Mutating a nanobody against a PemK/MazF family toxin

The target is a type II toxin-antitoxin system PemK/MazF family toxin from a Marinimicrobia bacterium.

Target sequence: MNKNYNKWDIVLIKLRRAAKTFKRPALIISPKQYNSEGLVVILPITSRVDTRMKQMDYYITNWKESGLPKPSLVKLRFATISVRIIDKKIGTLHEEDVFNLLNLL

Starting nanobody, numbered sequentially along the chain: QVQLQESGGGLVQAGGSLRLSCAASGSTSKLSEMGWYRQAPGKEREQVAGIILIGLTNYADSVKGRFTISRDNDTVYLQMNSLKPEDTAVYYCAARPAVYEGTDLEFNYWGQGTQVTVSS

Folding the sequences together gives this model.
Amino acid sequence: MNKNYNKWDIVLIKLRRAAKTFKRPALIISPKQYNSEGLVVILPITSRVDTRMKQMDYYITNWKESGLPKPSLVKLRFATISVRIIDKKIGTLHEEDVFNLLNLL
Amino acid sequence: QVQLQESGGGLVQAGGSLRLSCAASGSTSKLSEMGWYRQAPGKEREQVAGIILIGLTNYADSVKGRFTISRDNDTVYLQMNSLKPEDTAVYYCAARPAVYEGTDLEFNYWGQGTQVTVSS
Repeated sequence: MNKNYNKWDIVLIKLRRAAKTFKRPALIISPKQYNSEGLVVILPITSRVDTRMKQMDYYITNWKESGLPKPSLVKLRFATISVRIIDKKIGTLHEEDVFNLLNLL
Repeated sequence: QVQLQESGGGLVQAGGSLRLSCAASGSTSKLSEMGWYRQAPGKEREQVAGIILIGLTNYADSVKGRFTISRDNDTVYLQMNSLKPEDTAVYYCAARPAVYEGTDLEFNYWGQGTQVTVSS
């Protein structure tokens, strides 16, 4: 099953640590035509705050409307991933958050 | 299988400029992200700037407007202007390929670091 994902989609990605698989949300930021080549650029999404060092993260204002189950932030750390590790789409980042995030990029 | 070599570090007076370079060699055709990190004594390593092949860049808030990341194939540059003593750190080049299996999203390749010292 090959799915094309759109810019600003929030997806769950399958990650593996110590032979355990778990899912985490991520924000698609690559253009649609780039997505069709089986690769997408994402920003990780987390509900955890790393207090050891301040990093530039975007705190999502409209997390519920965007499909997230709890208050979350976008880490401003790009990663390119294969669409094969995407489990499913869970929402789309709200327009207000898109505008605010773009001002930080 | 990928080696990163930084250059361009050194000692500079506050207000000055430096240009860091990082050349990637080896099996570089799969690299998708490159960037610069820095670590000052007693502090955690932090991202300074990142760049990906489709032209997206990002910067730490503390360097916006002063630093510019750029990339020419497998070489990434960091132009550092209006340097401050707070910019003193070891600067590391980092790179990674696209992730095809669900491991964590950490960088795979790191350079040895180059010292930048900004005197007041």

All structures here are computed, and every statement about binding is a prediction from a modelled interface, not a measurement.

The first mutant, N58G in CDR2, leaves computed binding about level with the starting design, which remains the incumbent. The binder's Asn58 hydrogen-bonds to the backbone of target Leu76 and rests against Phe78, whereas glycine only grazes Phe78. Elsewhere, binder Asp104 picks up a salt bridge with target Arg17. Either the asparagine contributes little or the new bridge offsets its loss.

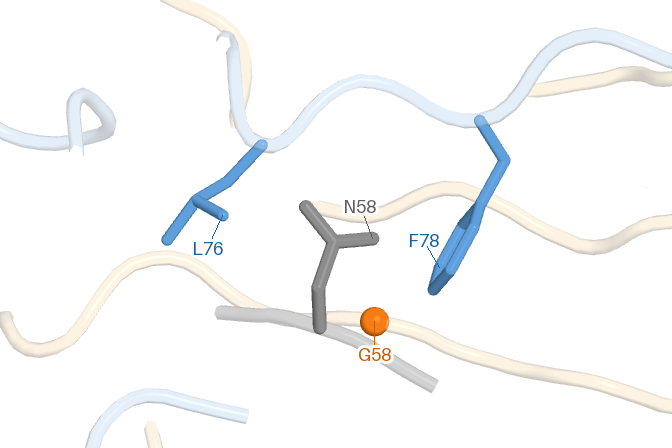
N58G beside target Leu76 and Phe78, with the old side chain in gray, the new one in orange and target residues in blue. Only one of the repeated predictions is pictured each time, with dashes for its possible hydrogen bonds; the text follows the consensus of the predictions, so the two can differ.

With A98Y/L105V, both in CDR3, the modelled interaction gets weaker. In the incumbent, Ala98 lies against target Leu39 and Thr80, while binder Leu105 touches Ala79 and makes a backbone hydrogen bond to Arg77. The mutant cannot be placed reliably, so there are no new contacts to read. Tyrosine may be too bulky, or valine too short.

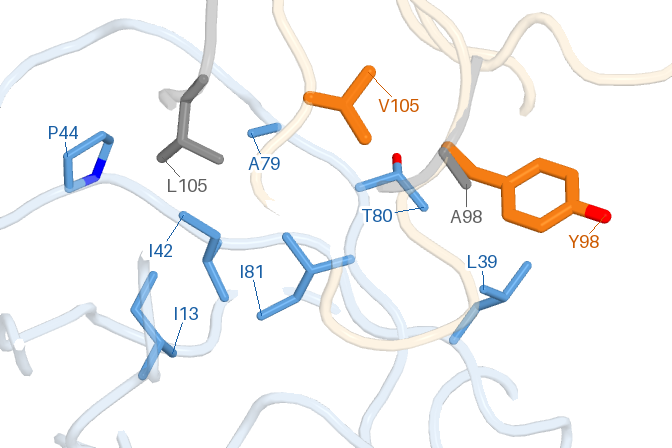
A98Y/L105V overlaid on the earlier design's pose, among target Ile13, Leu39, Ile42, Pro44, Ala79, Thr80 and Ile81.

A98H/L105I also comes out behind in the prediction, again without a trustworthy binding mode. Like the previous mutant, it puts a ring at 98 and a beta-branched residue at 105. Either could disturb the fit of the loop, and the two cannot be separated.

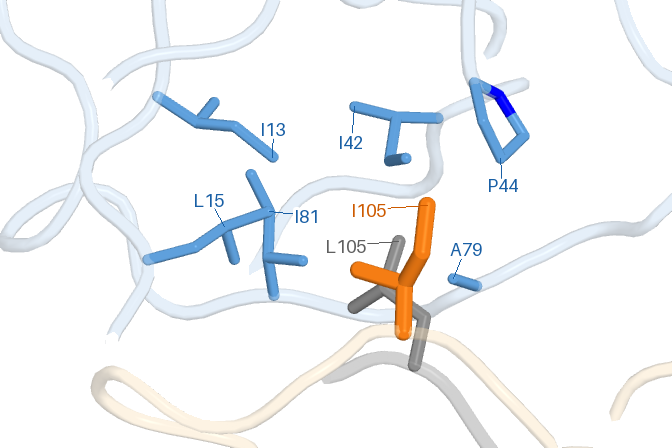
L105I near target Ile13, Leu15, Ile42, Pro44, Ala79 and Ile81.

Computed binding goes up with T57I/A98V, which becomes the incumbent. Position 57 in CDR2 only brushes target Phe78, whether it is threonine or isoleucine. Val98 keeps alanine's contact with Thr80, though not, in this model, the one with Leu39. The contacts do not explain the gain. Both mutations add hydrophobic bulk, but neither can be credited alone.

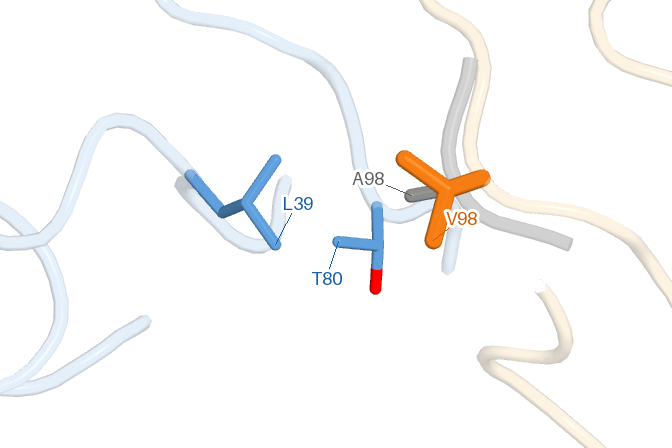
A98V next to target Leu39 and Thr80.

E33D/Y59D ranks lower in the prediction. In CDR1, Glu33 by now makes only glancing contact with target Phe78, and the shorter aspartate hydrogen-bonds to Thr80 and its backbone. Position 59 in CDR2 stays at the fringe of target Met56, and binder Ile54 slips off Ser30. The new hydrogen bonds may not repay the cost of desolvating a carboxylate, or the nanobody may miss its tyrosine.

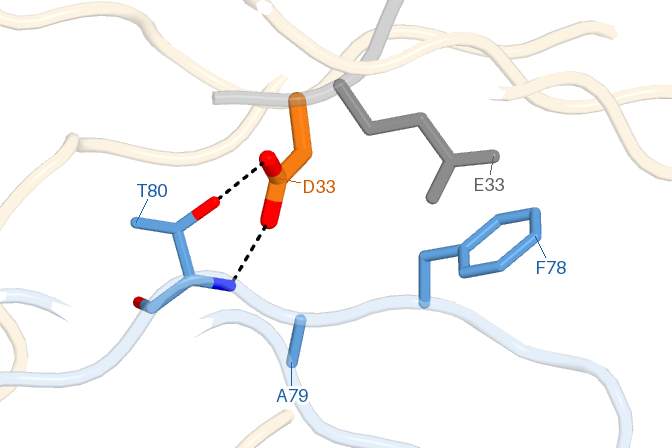
E33D with target Phe78, Ala79 and Thr80.

N58L strengthens the modelled interaction and is carried forward. Leucine gives up asparagine's hydrogen bond to the target's Leu76 backbone and nestles against both Leu76 and Phe78. Binder Leu56 also reaches Val41 and binder Arg96 settles against Arg77, although Ile54 loses Ser30. Since glycine here changed little, I infer that the hydrogen bond is dispensable and that covering this greasy patch is worth more.

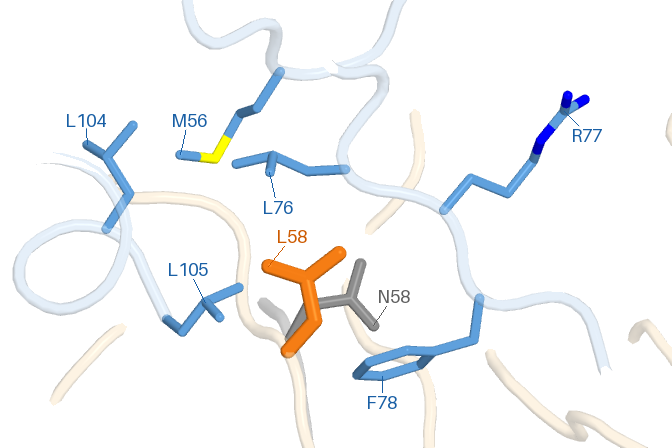
N58L among target Met56, Leu76, Arg77, Phe78, Leu104 and Leu105.

For V98A/D104R, computed binding drops sharply. The incumbent has Val98 against target Thr80 and Asp104, in CDR3, paired with Arg17, but the mutant finds no dependable position on the toxin. Alanine at 98 was compatible with a defined complex in the starting design, so suspicion falls on the charge reversal, which would set arginine against arginine. The reversion may contribute too.

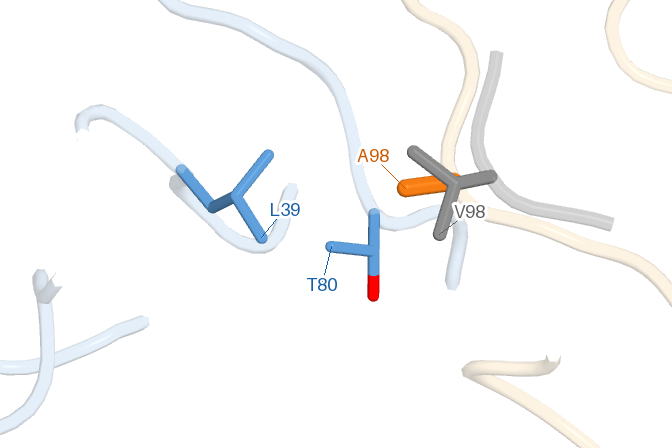
V98A beside target Leu39 and Thr80.

The CDR2 mutant I54T/L56K falls behind the incumbent in the prediction. Threonine at 54 still touches target Tyr34, as isoleucine does. Leu56, however, spans Ile29, Val41 and Phe78, and lysine retains only Phe78. In CDR1, Ser32 loses a hydrogen bond to target Thr80 and Glu33 comes away from Phe78. A charged side chain probably suits this nonpolar surface poorly, though the threonine may share the blame.

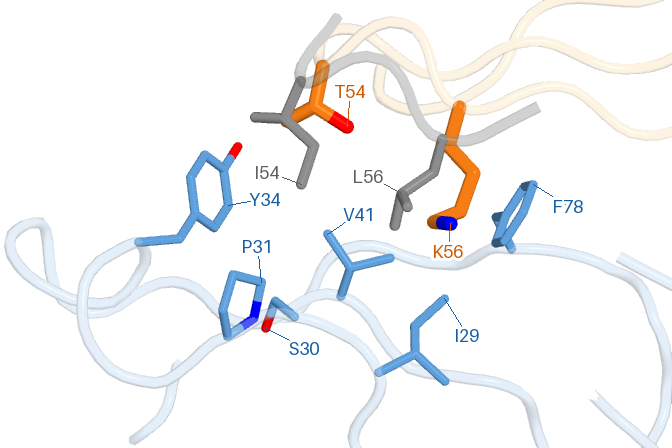
I54T/L56K with target Ile29, Ser30, Pro31, Tyr34, Val41 and Phe78.

I52T/E101G comes out ahead in the prediction and takes over as incumbent. In CDR2, Thr52 keeps isoleucine's contact with target Phe78 but releases Val41, and neighbouring Ile54 now reaches both Val41 and Ser30. In CDR3, Glu101 only skims target Arg16 and Ile85, whereas Gly101 forms a backbone-to-backbone hydrogen bond with Arg16. Binder Ser32 loses its hydrogen bond to Thr80. The smaller residues may let both loops seat better, but their shares are unknown.

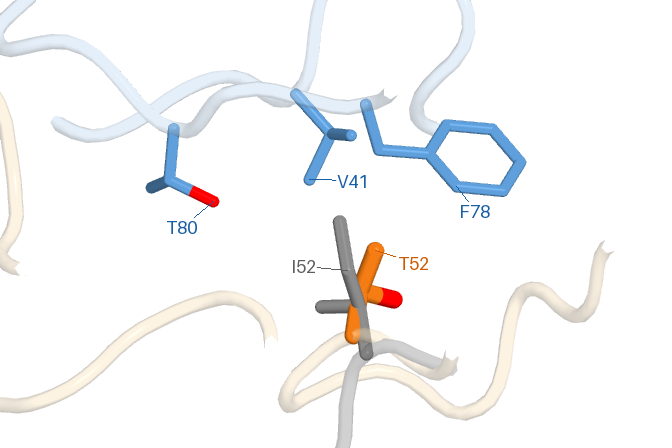
I52T near target Val41, Phe78 and Thr80.

The modelled interaction weakens with R96L/F107Y in CDR3. Arg96 looks awkward beside the like charge of target Arg77, yet it lies against that residue and hydrogen-bonds to the Phe78 backbone. Leucine trades this for a contact with Ala79. Tyr107 reaches Arg77, where phenylalanine has no consistent contact, but binder Glu106 stops packing there and the Gly101 bond to Arg16 disappears. Arg96 may help hold the loop in place.

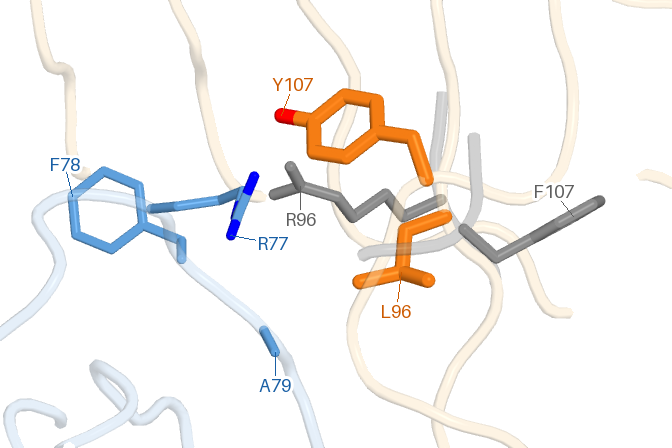
R96L/F107Y beside target Arg77, Phe78 and Ala79.

S32A/E33T ranks about even in the prediction, so the incumbent stays. Alanine sits on target Thr80 just as serine does, while Thr33 replaces glutamate's packing against Phe78 with light touches on Phe78, Ala79 and Thr80. Framework Gln47 gains a hydrogen bond to the target's Leu76 backbone and binder Val98 reaches Ile81, but Arg96 and Glu106 no longer lean on Arg77. These exchanges seem to cancel.

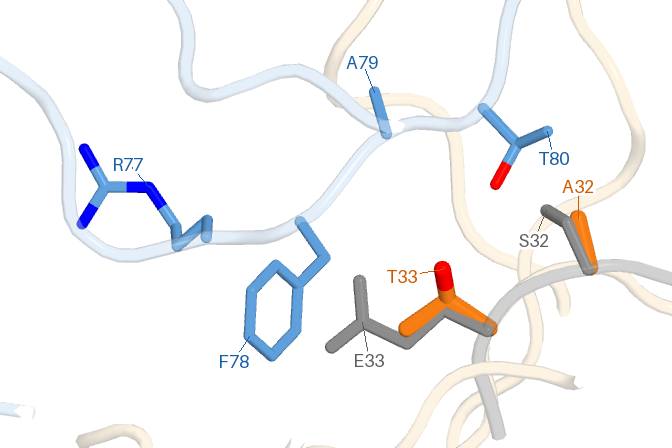
S32A/E33T with target Arg77, Phe78, Ala79 and Thr80.

L105A alone sends computed binding far down. In the incumbent, the binder's Leu105 fills a hydrophobic pocket made by target Ile13, Leu15, Ile42 and Pro44, and alanine reaches only Leu15. The loop suffers on either side: Gly101 loses its bond to target Arg16, and Glu106 loses both its salt bridge with Lys75 and its packing against Arg77. I read this leucine as an anchor for CDR3, which may also bear on the earlier valine and isoleucine mutants.

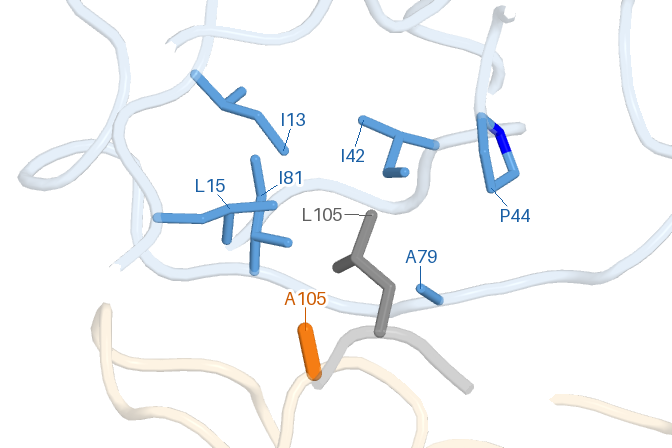
L105A among target Ile13, Leu15, Ile42, Pro44, Ala79 and Ile81.

With L56M/V99L, the modelled interaction is essentially unchanged, and the mutant is not kept. Methionine covers target Ile29, Val41 and Phe78 as leucine does, and adds Ser30, which binder Ile54 gives up. In CDR3, Leu99 preserves valine's backbone hydrogen bonds with Thr80 and Ser82 and its contact with Ile81. The Gly101 bond to Arg16 and the packing of Glu106 on Arg77 lapse, but both swaps appear tolerable.

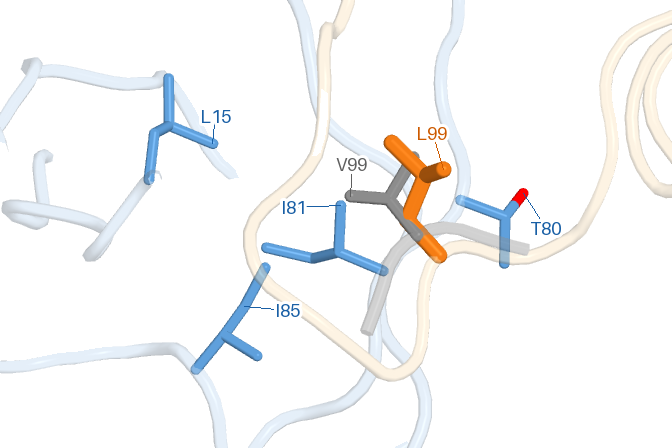
V99L beside target Leu15, Thr80, Ile81 and Ile85.

L56V/D104E ranks below the incumbent in the prediction. Valine keeps target Phe78 but falls short of Ile29 and Val41. Glutamate has the same charge as Asp104, yet fails to sustain the salt bridge with Arg17. Binder Leu58 shifts from Phe78 to target Met56, and framework Lys64 loses its hydrogen bond to the backbone of target Leu104. Side-chain length could matter at either mutated position.

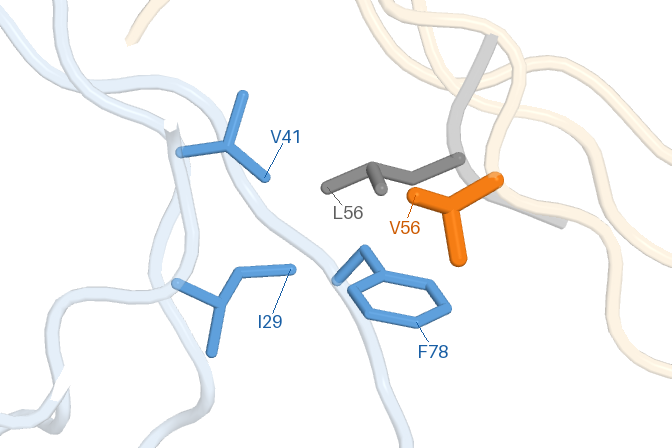
L56V with target Ile29, Val41 and Phe78.

Computed binding also goes down with R96L/D104T. Leu96 again touches target Ala79 in place of arginine's contacts with Arg77 and the Phe78 backbone, and neutral Thr104 cannot replace the salt bridge to Arg17. Binder Phe107 moves onto Arg77, while Glu106 stops packing on it, Val98 leaves Leu39 and Gly101 lets go of Arg16. The shared losses in the two Leu96 mutants suggest a structural role for the arginine, though neither isolates it.

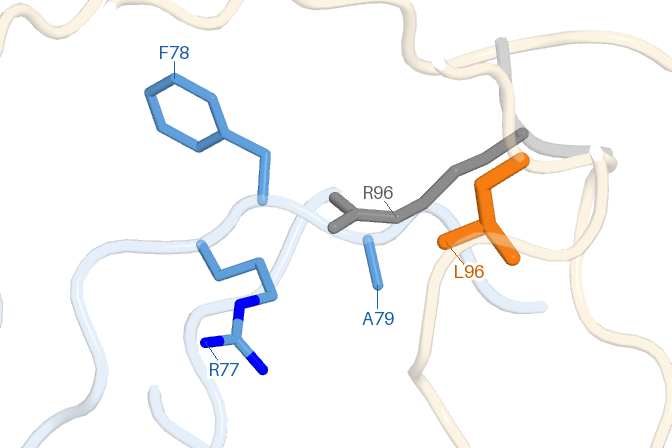
R96L next to target Arg77, Phe78 and Ala79.

E33A/L56V comes out far behind in the prediction. Ala33 has no lasting contact where glutamate lies against target Phe78, and Val56 once more keeps Phe78 while losing Ile29 and Val41. A new hydrogen bond from binder Arg96 to the target's Arg77 backbone does not compensate. Trimming two neighbours of Phe78 at once plausibly leaves this part of the interface underpacked.

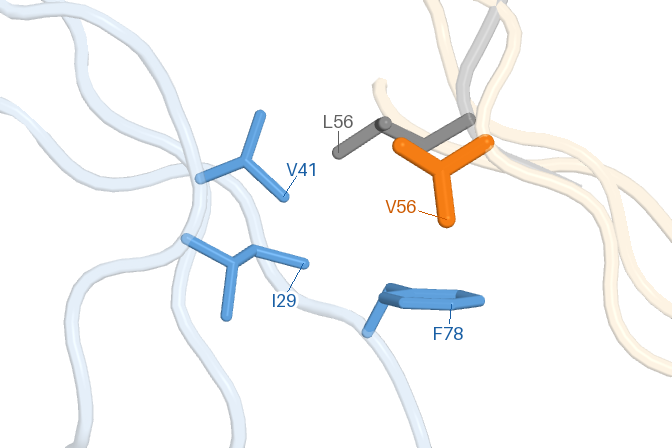
L56V near target Ile29, Val41 and Phe78.

The best design overall is the incumbent carrying I52T/T57I/N58L/A98V/E101G. It ranks far higher than the starting nanobody in predicted binding, although confidence in its modelled interface is only moderate.

Final sequence: QVQLQESGGGLVQAGGSLRLSCAASGSTSKLSEMGWYRQAPGKEREQVAGITLIGLILYADSVKGRFTISRDNDTVYLQMNSLKPEDTAVYYCAARPVVYGGTDLEFNYWGQGTQVTVSS

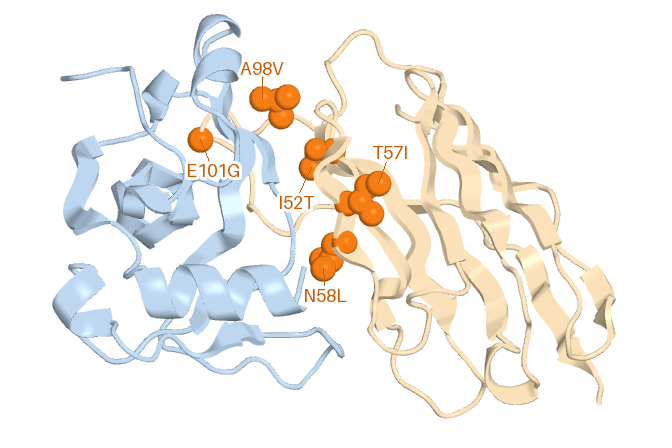
The whole final complex, with the target in pale blue, the binder in pale orange and side chains that differ from the start as orange spheres.

What the predictions favor on this target is well-fitted hydrophobic packing in two places. The pocket of target Ile13, Leu15, Ile42 and Pro44 wants leucine at binder position 105. The surface around target Phe78, running to Ile29, Val41 and Leu76, wants leucine at 58 and a long nonpolar residue, leucine or methionine, at 56. These are the company for the binder's Ile54 and smaller Thr52. Binder Tyr37, Arg45 and Trp110 also enclose target Met53, a framework contact that these mutants do not test.

Between and beside these sites, the models favor backbone pairing and suitably placed charges in CDR3. That means a compact valine at 98, valine or leucine at 99 bonded to target Thr80 and Ser82, and glycine at 101 bonded to Arg16. Binder Asp104 faces Arg17, Glu106 pairs with Lys75 and Arg77, and Arg96 is best retained despite its positive neighbour.

The clearest thing to avoid is cutting the binder's Leu105 back to alanine. Rings at 98, beta-branched residues at 105, short or charged residues at 56, aspartate or alanine at 33, and replacements for Arg96 or Asp104 also accompany weaker predicted binding, but always alongside a second mutation, so those warnings are less certain.